Student: The target is the ribosomal processing cysteine protease Prp from Saccharibacillus: MYEPDEQELEFQKSILDEVDHSLTVTFFYNEKRALYGFVASGTSQFDAYGEDILSAGVSALILNTINSLFALTEDIVEEETRRNHSSCMLPNLKAKNRASREAITLLKSLEIGIEGIQHMYGEEHLTIERTYAGPPAKVFKLFK

The starting binder is: GRTLAERLAEPQTPEELRAAAGSDVEALVQYQIDVIDSLLENSDESDDPLTPREIAVAELMRAGYQFSLDYIRSLN

The two are predicted to dock like this:
């Protein structure tokens, strides 16, 4: 069973308090800046008719990514899916920076797809956030 | 009835995904696009046609997969 650290727990609690407002996808990166997981929550207000095609489409992409991780990889995946909430974490990628090439590609593909959708439909309806572990690695590389 | 996600998921069991794509992420993403394209193409002749809302959601999903596919292809 995946056990989230304090930073992940505090973040998950904060977005659950806000789930009734904005569709948000948060990407999580380990100390090596590898994308190891995500949390999606909330709904968009994109469709003035009360239909929420943006939330529906983003949710479907996320579900298919999780299913693909299970179908194409043997990586350990900890996921939870509820109404207006989905999380997916790869604990070995988080803790050991180790994952199959397929899992790394699937996670990055989702990030690129979500970014593209945000660009097409507007940042006011789909928020993307990024949470990094530890200090920014790029600062230390500047002195190489 | 069924949601668009459920209708799209029906042909995408783990067995079908492995048969279509194996361990090839590019093939898997292409397969997802092909499933959506088939559903959109066949909707007018179906016993259960997509509603305008369902079409909009399918097109949004396809755009996301196309961005992903373009990325994956750029790695080659």

Tutor: All the structures and binding outcomes here are computed, and none is measured.

Student: The first variant combines Ala5→Glu, Leu60→Ile and Phe67→His. Ala5 makes no lasting contact, Leu60 lies against target Leu54, Gly57, Ile117 and Tyr121, and Phe67 against target Gly116 and Met120. True or false: these edits would favor binding.

Tutor: True, by prediction, and this becomes the parent. Ile60 trades target Gly57 for Ile53, His67 trades Met120 for Ile112, and Glu5 stays free. Branched isoleucine may suit that hydrophobic patch, but no single edit can take the credit.

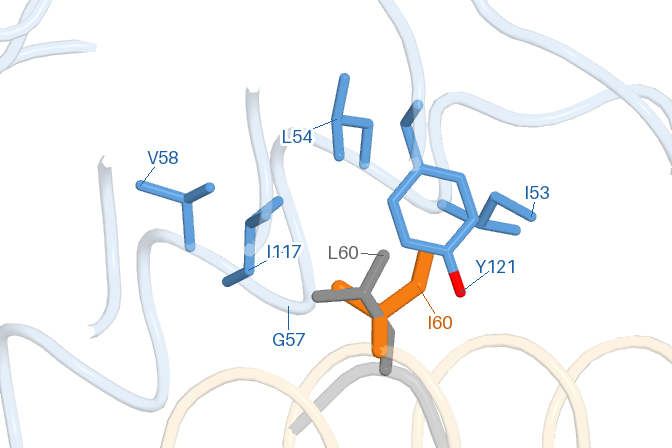
Leu60→Ile, with the old side chain gray, the new one orange, and target residues including Ile53, Leu54, Ile117 and Tyr121 blue. Only one of the repeated predictions is pictured each time, with dashes for its possible hydrogen bonds; the description keeps to bonds found in a majority of the models.

Student: Binder Ser68 touches target Ser109 and hydrogen-bonds to its backbone. Can you help me understand how Ser68→Thr affects recognition?

Tutor: Predicted recognition suffers, and the binder has no reliable placement. Threonine keeps the hydroxyl, so its extra methyl group may crowd a tight spot.

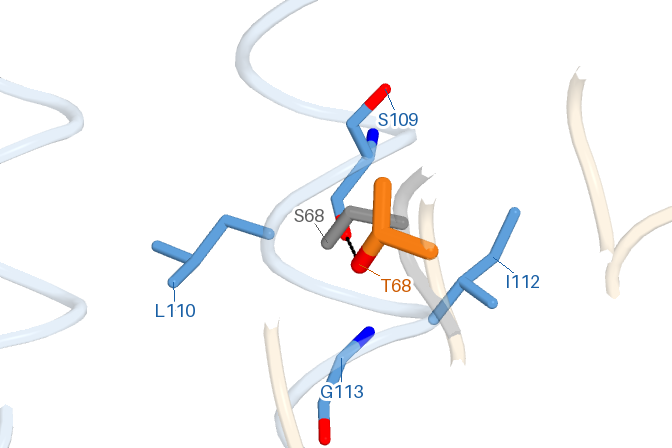
Ser68→Thr beside target Ser109, Leu110, Ile112 and Gly113.

Student: Binder Ala63 rests against target Met120. Weaker or stronger: the binder with both Ala63→Ser and Ser68→Thr?

Tutor: Weaker, the prediction says, again with an uncertain pose. Thr68 is a setback by itself, so this tells us little about Ser63.

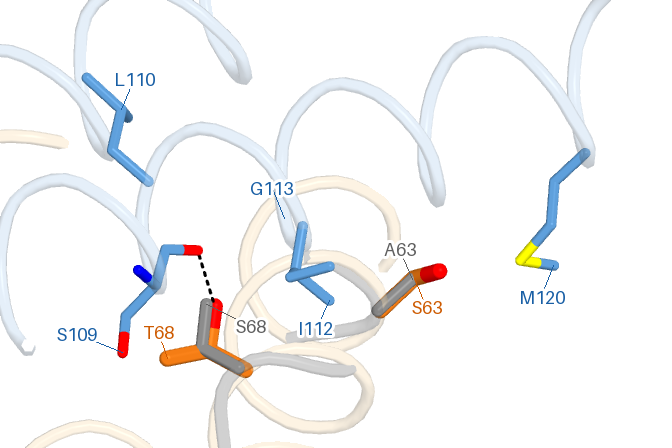
Ser68→Thr and Ala63→Ser with target Ser109, Gly113 and Met120.

Student: Binder Ile60 sits in its hydrophobic patch, while Tyr65 lies against target Leu61 and Asn64, hydrogen-bonding to the latter. Is Ile60→Ala with Tyr65→Val an upgrade or a downgrade?

Tutor: A large predicted downgrade, with no trustworthy pose. Both side chains shrink, probably giving up buried surface, though their shares of the loss can't be separated.

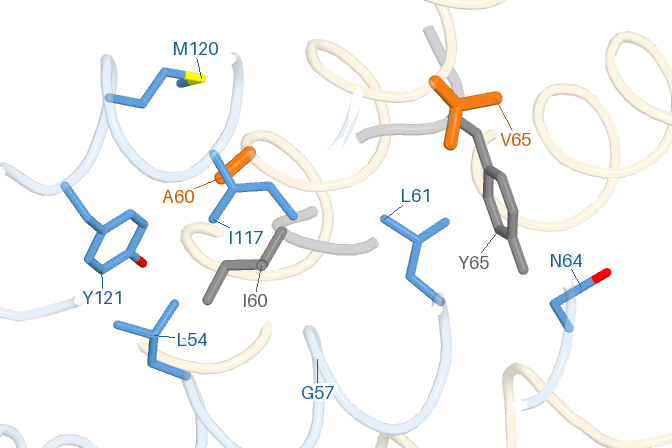
Ile60→Ala and Tyr65→Val with target Leu54, Leu61, Asn64, Ile117 and Tyr121.

Student: What would you expect from Pro11→Tyr with Gln32→Met? Pro11 has no regular contact, and Gln32 touches and hydrogen-bonds to target Asn64.

Tutor: Expect much stronger binding; this is the new parent. Met32 meets target Asn64 without the hydrogen bond, binder Leu17 gains target Ala71, and binder Pro14 loses target Phe70. Tyr11 makes no stable contact. Methionine may be easier to bury than glutamine, or replacing proline may reshape the first helix; neither edit is isolated.

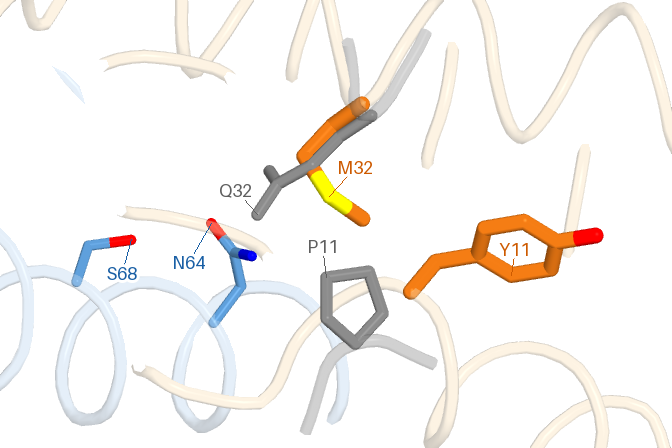
Gln32→Met and Pro11→Tyr, with target Asn64 and Ser68.

Student: Binder Glu54, in the fourth helix, makes no persistent target contact. Is the Glu54→Asp variant predicted to bind more strongly?

Tutor: Yes, it appears to, and it becomes the parent. Asp54 keeps the charge and also stays off the target, so contacts don't explain the gain.

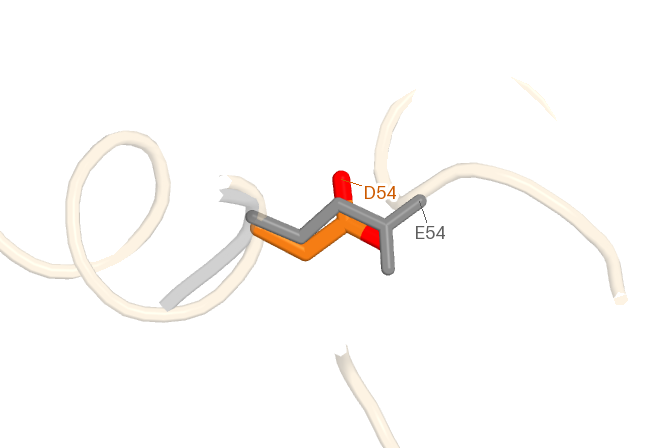
Glu54→Asp, with no target residue close enough to draw.

Student: Binder Gly64 just grazes target Leu61, Gly113 and Ile117, and Tyr65 lies against target Leu61 and Asn64. True or false: Gly64→Val with Tyr65→Ile would favor binding.

Tutor: False; it is predicted to disfavor binding heavily, and no convincing pose emerges. Valine may not fit where glycine lets the helices approach closely, and losing the aromatic ring could also cost something.

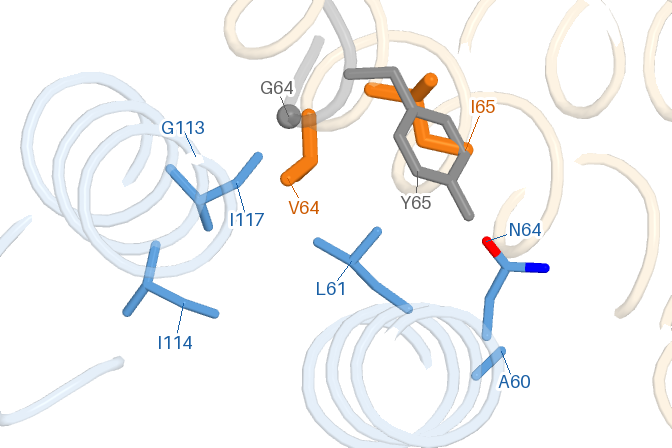
Gly64→Val and Tyr65→Ile with target Leu61, Asn64, Gly113 and Ile117.

Student: In the second helix, binder Arg18 leans on target Ala71. How does Arg18→Val affect recognition?

Tutor: Predicted recognition looks essentially the same, so the parent stays. Val18 only brushes target Ala71 and Leu72, while a few contacts elsewhere come and go. Arginine's length and charge seem dispensable here.

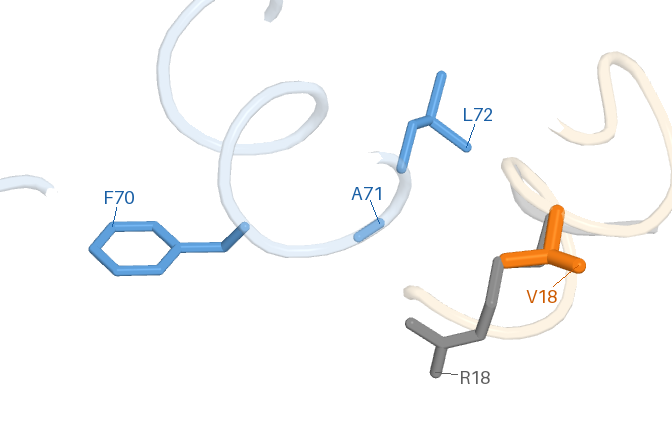
Arg18→Val near target Phe70, Ala71 and Leu72.

Student: Binder Ala56 touches target Tyr49, and Ser68 has its hydrogen bond to the backbone of target Ser109. Weaker or stronger with Ala56→Leu and Ser68→Leu?

Tutor: Much weaker, as modelled. Leu56 adds target Ile53, and Leu68 meets Ser109 and Ile112 but cannot make that hydrogen bond. Binder Gln12 also loses its bond to target Asn64. Crowding at 68 would fit the threonine result, though Leu56 may contribute.

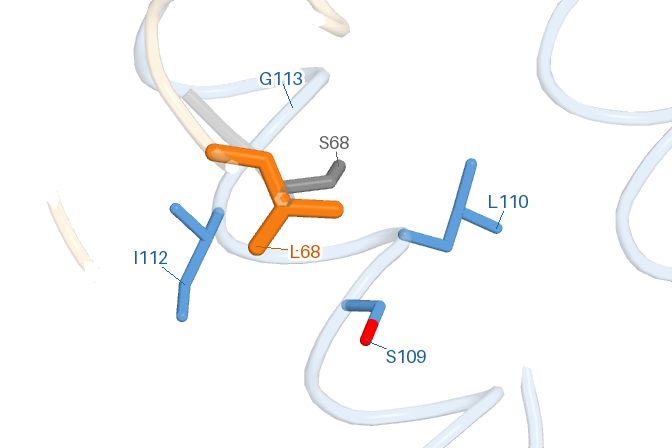
Ser68→Leu beside target Ser109, Leu110, Ile112 and Gly113.

Student: Is Gly64→Ile alone, where the glycine skims target Leu61, Gly113 and Ile117, an upgrade or a downgrade?

Tutor: A steep computed downgrade, with the binder's placement left in doubt. A single edit suffices here, which suggests that the glycine's light contact reflects a lack of room for a bulky side chain.

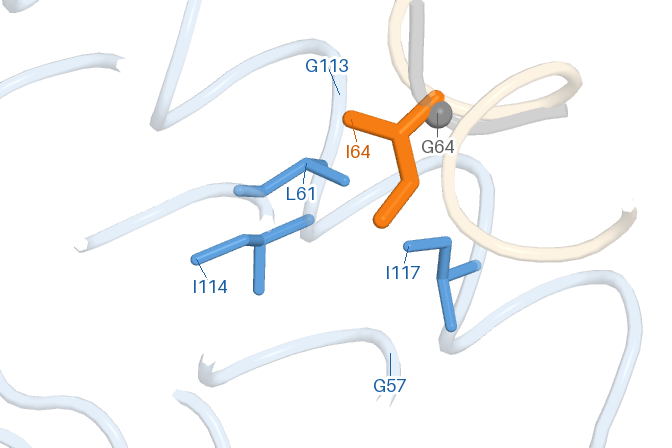
Gly64→Ile laid onto the parent's pose, with target Leu61, Gly113 and Ile117.

Student: Binder Gln12, in the first helix, hydrogen-bonds to target Asn64. What would you expect from Gln12→Pro?

Tutor: Expect far weaker binding. Pro12 loses the bond and hardly reaches target Asn67. Proline has no polar side chain to offer and also constrains the backbone, and either could matter.

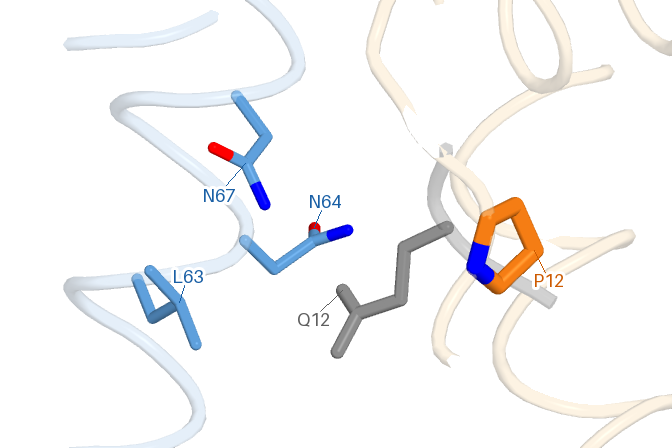
Gln12→Pro near target Leu63, Asn64 and Asn67.

Student: Back to binder Ser68, bonded to the backbone of target Ser109. Is Ser68→Trp predicted to bind more strongly?

Tutor: No, it appears to bind far more weakly. Trp68 still hydrogen-bonds to that backbone and touches target Thr65, Ser109 and Leu110, but binder Gln12 and Met32 both lose target Asn64. The ring probably pushes the interface out of place. Across threonine, leucine and tryptophan, extra size is the common thread.

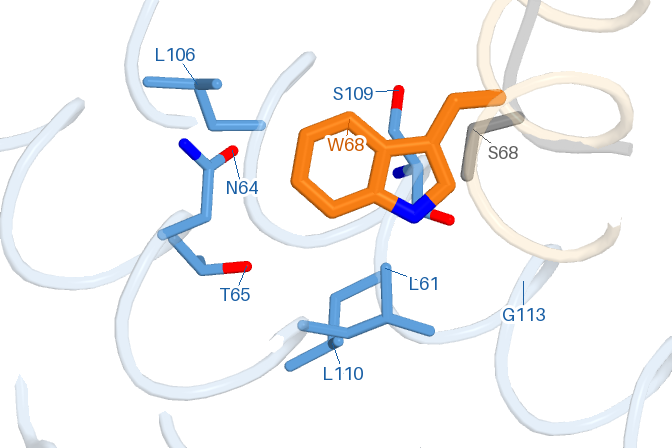
Ser68→Trp among target Leu61, Asn64, Thr65, Ser109 and Leu110.

Student: Binder Gly22, in a loop, lightly touches target Leu72, and Met32 rests on target Asn64. True or false: Gly22→Asn with Met32→Leu would favor binding.

Tutor: False; predicted binding falls sharply. Leu32 still meets target Asn64, but Asn22 makes no lasting contact and binder Gln12 loses its hydrogen bond. The loop may need glycine's flexibility, or branched leucine may fit less well than methionine.

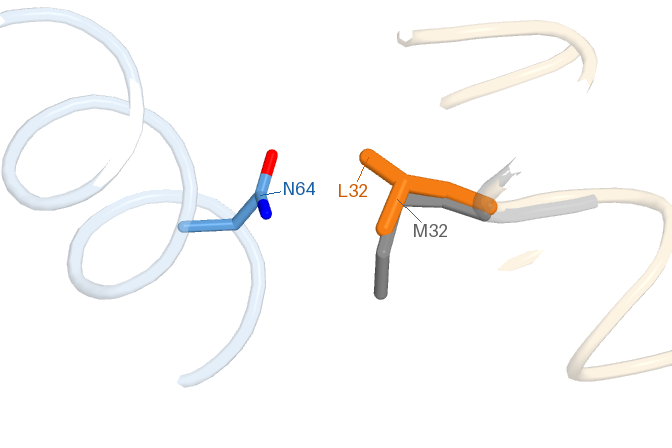
Met32→Leu beside target Asn64.

Student: Binder Val25 sits against target Glu102, Thr105 and Leu106, and Ile60 against target Ile53, Leu54, Gly57, Ile117 and Tyr121. What do Val25→Gln and Ile60→Val do to recognition?

Tutor: Recognition suffers badly in the prediction. Val60 keeps the same neighbors, Gln25 loses target Glu102, and the salt bridge from binder Arg53 to target Glu51 disappears. A polar group beside target Leu106, or a looser fill at 60, could be responsible.

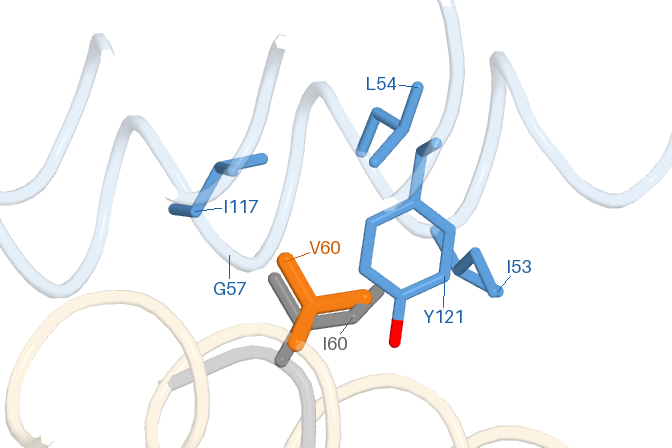
Ile60→Val among target Ile53, Leu54, Gly57, Ile117 and Tyr121.

Student: Binder Met32 contacts target Asn64, Glu59 has no regular partner, and Ile72 contacts target Thr105. Weaker or stronger with Met32→Lys, Glu59→Asp and Ile72→His?

Tutor: Predicted to be much weaker. Lys32 hydrogen-bonds to target Asn64 and Ser68, His72 to target Ser109, and Asp59 stays free. Binder Leu17, Arg18 and Val25 each lose a contact. The new bonds may not repay the cost of taking polar groups out of water, though the edits can't be judged separately.

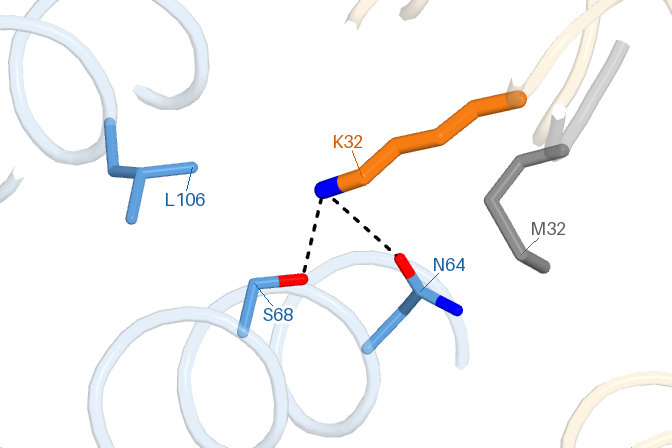
Met32→Lys with target Asn64, Ser68 and Leu106.

Student: Is Ala63→Ser by itself, where the alanine meets target Met120, an upgrade or a downgrade?

Tutor: Neither; the prediction is a sideways move, and the parent stays. Ser63 keeps that contact, so another small residue seems acceptable. This also points to Thr68 as the trouble in their earlier pairing.

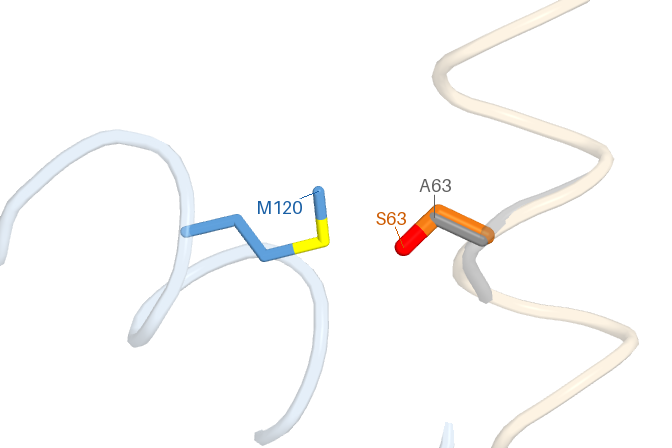
Ala63→Ser beside target Met120.

Student: Binder Gln12 bonds to target Asn64, Ile60 fills its hydrophobic patch, and His67 touches target Ile112 and Gly116. What would you expect from Gln12→Phe, Ile60→Leu and His67→Glu?

Tutor: Expect much weaker binding. Phe12 touches target Asn64 without the old hydrogen bond, though its backbone bonds to Asn67. Leu60 loses target Ile53, and Glu67 trades Ile112 for Met120. Losing the glutamine's bond would fit the proline result, but a charge on the nonpolar surface near 67 may hurt too.

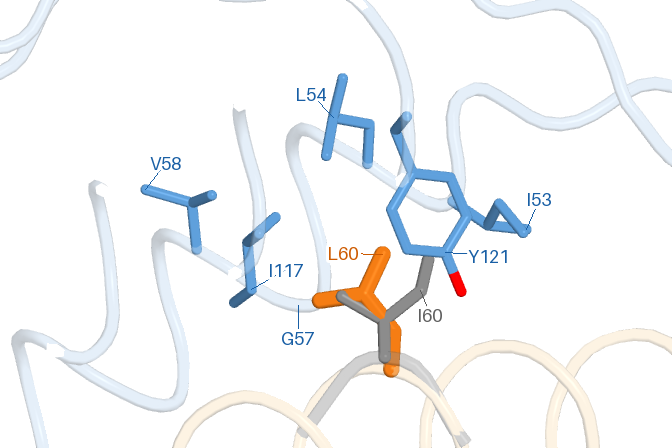
Ile60→Leu among target Ile53, Leu54, Gly57, Ile117 and Tyr121.

Student: Is His67→Tyr alone, replacing the ring against target Ile112 and Gly116, predicted to bind more strongly?

Tutor: No, it appears comparable, so His67 stays. Tyr67 keeps both contacts and adds target Met120 without clear benefit. Either ring seems to cover this surface adequately.

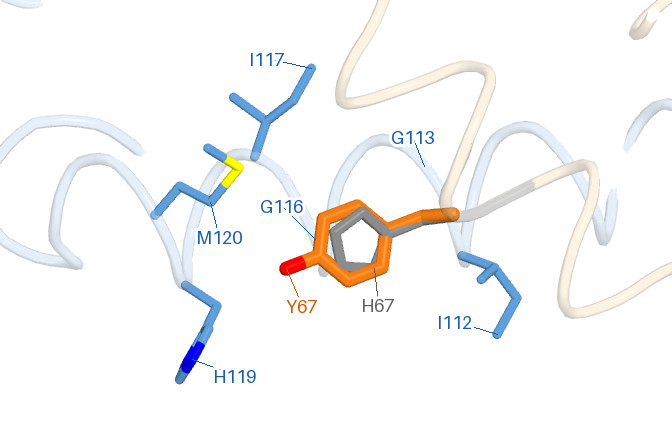
His67→Tyr with target Ile112, Gly116 and Met120.

Student: Which design is best overall?

Tutor: The one carrying Ala5→Glu, Pro11→Tyr, Gln32→Met, Glu54→Asp, Leu60→Ile and Phe67→His. It is predicted to bind far better than the start, with a confidently modelled interface. Its sequence is: GRTLEERLAEYQTPEELRAAAGSDVEALVQYMIDVIDSLLENSDESDDPLTPRDIAVAEIMRAGYQHSLDYIRSLN

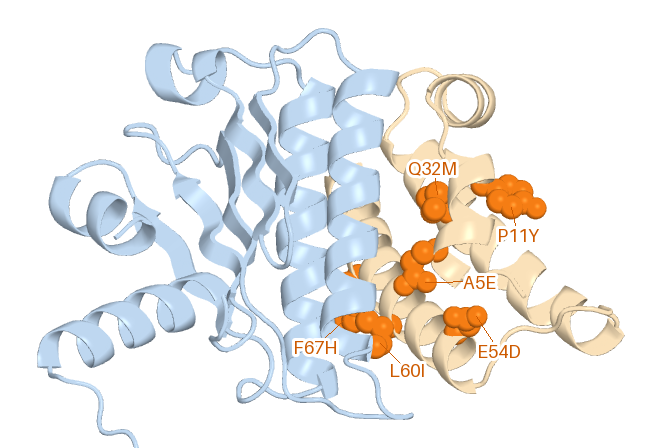
The final complex, with the target pale blue, the binder pale orange and the side chains that differ from the start as orange spheres.

Student: So what does this target want from a binder?

Tutor: The predictions favor a close-fitting fourth helix. Binder Gly64 lies by target Leu61, Gly113 and Ile117, and Ser68 bonds to the backbone of target Ser109; both seem to need their small size. Around them, the best design puts Ile60 in the hydrophobic patch formed by target Ile53, Leu54, Ile117 and Tyr121, and Tyr65 against target Leu61 and Asn64. Binder position 63 accepts alanine or serine, and 67 histidine or tyrosine.

Beyond that helix, the predictions favor binder Gln12 hydrogen-bonding to target Asn64, with Met32 alongside. Nonpolar Val25 and Ile72 by target Thr105 are also worth keeping, although the evidence for 25, 32, 60, 65 and 72 comes from combined edits.

They argue against bulk at binder positions 64 and 68, proline at 12 and, less certainly, smaller residues at 60 and 65 or polar replacements for nonpolar contacts. Extra contacts and hydrogen bonds do not by themselves improve predicted binding when the surrounding fit is disturbed.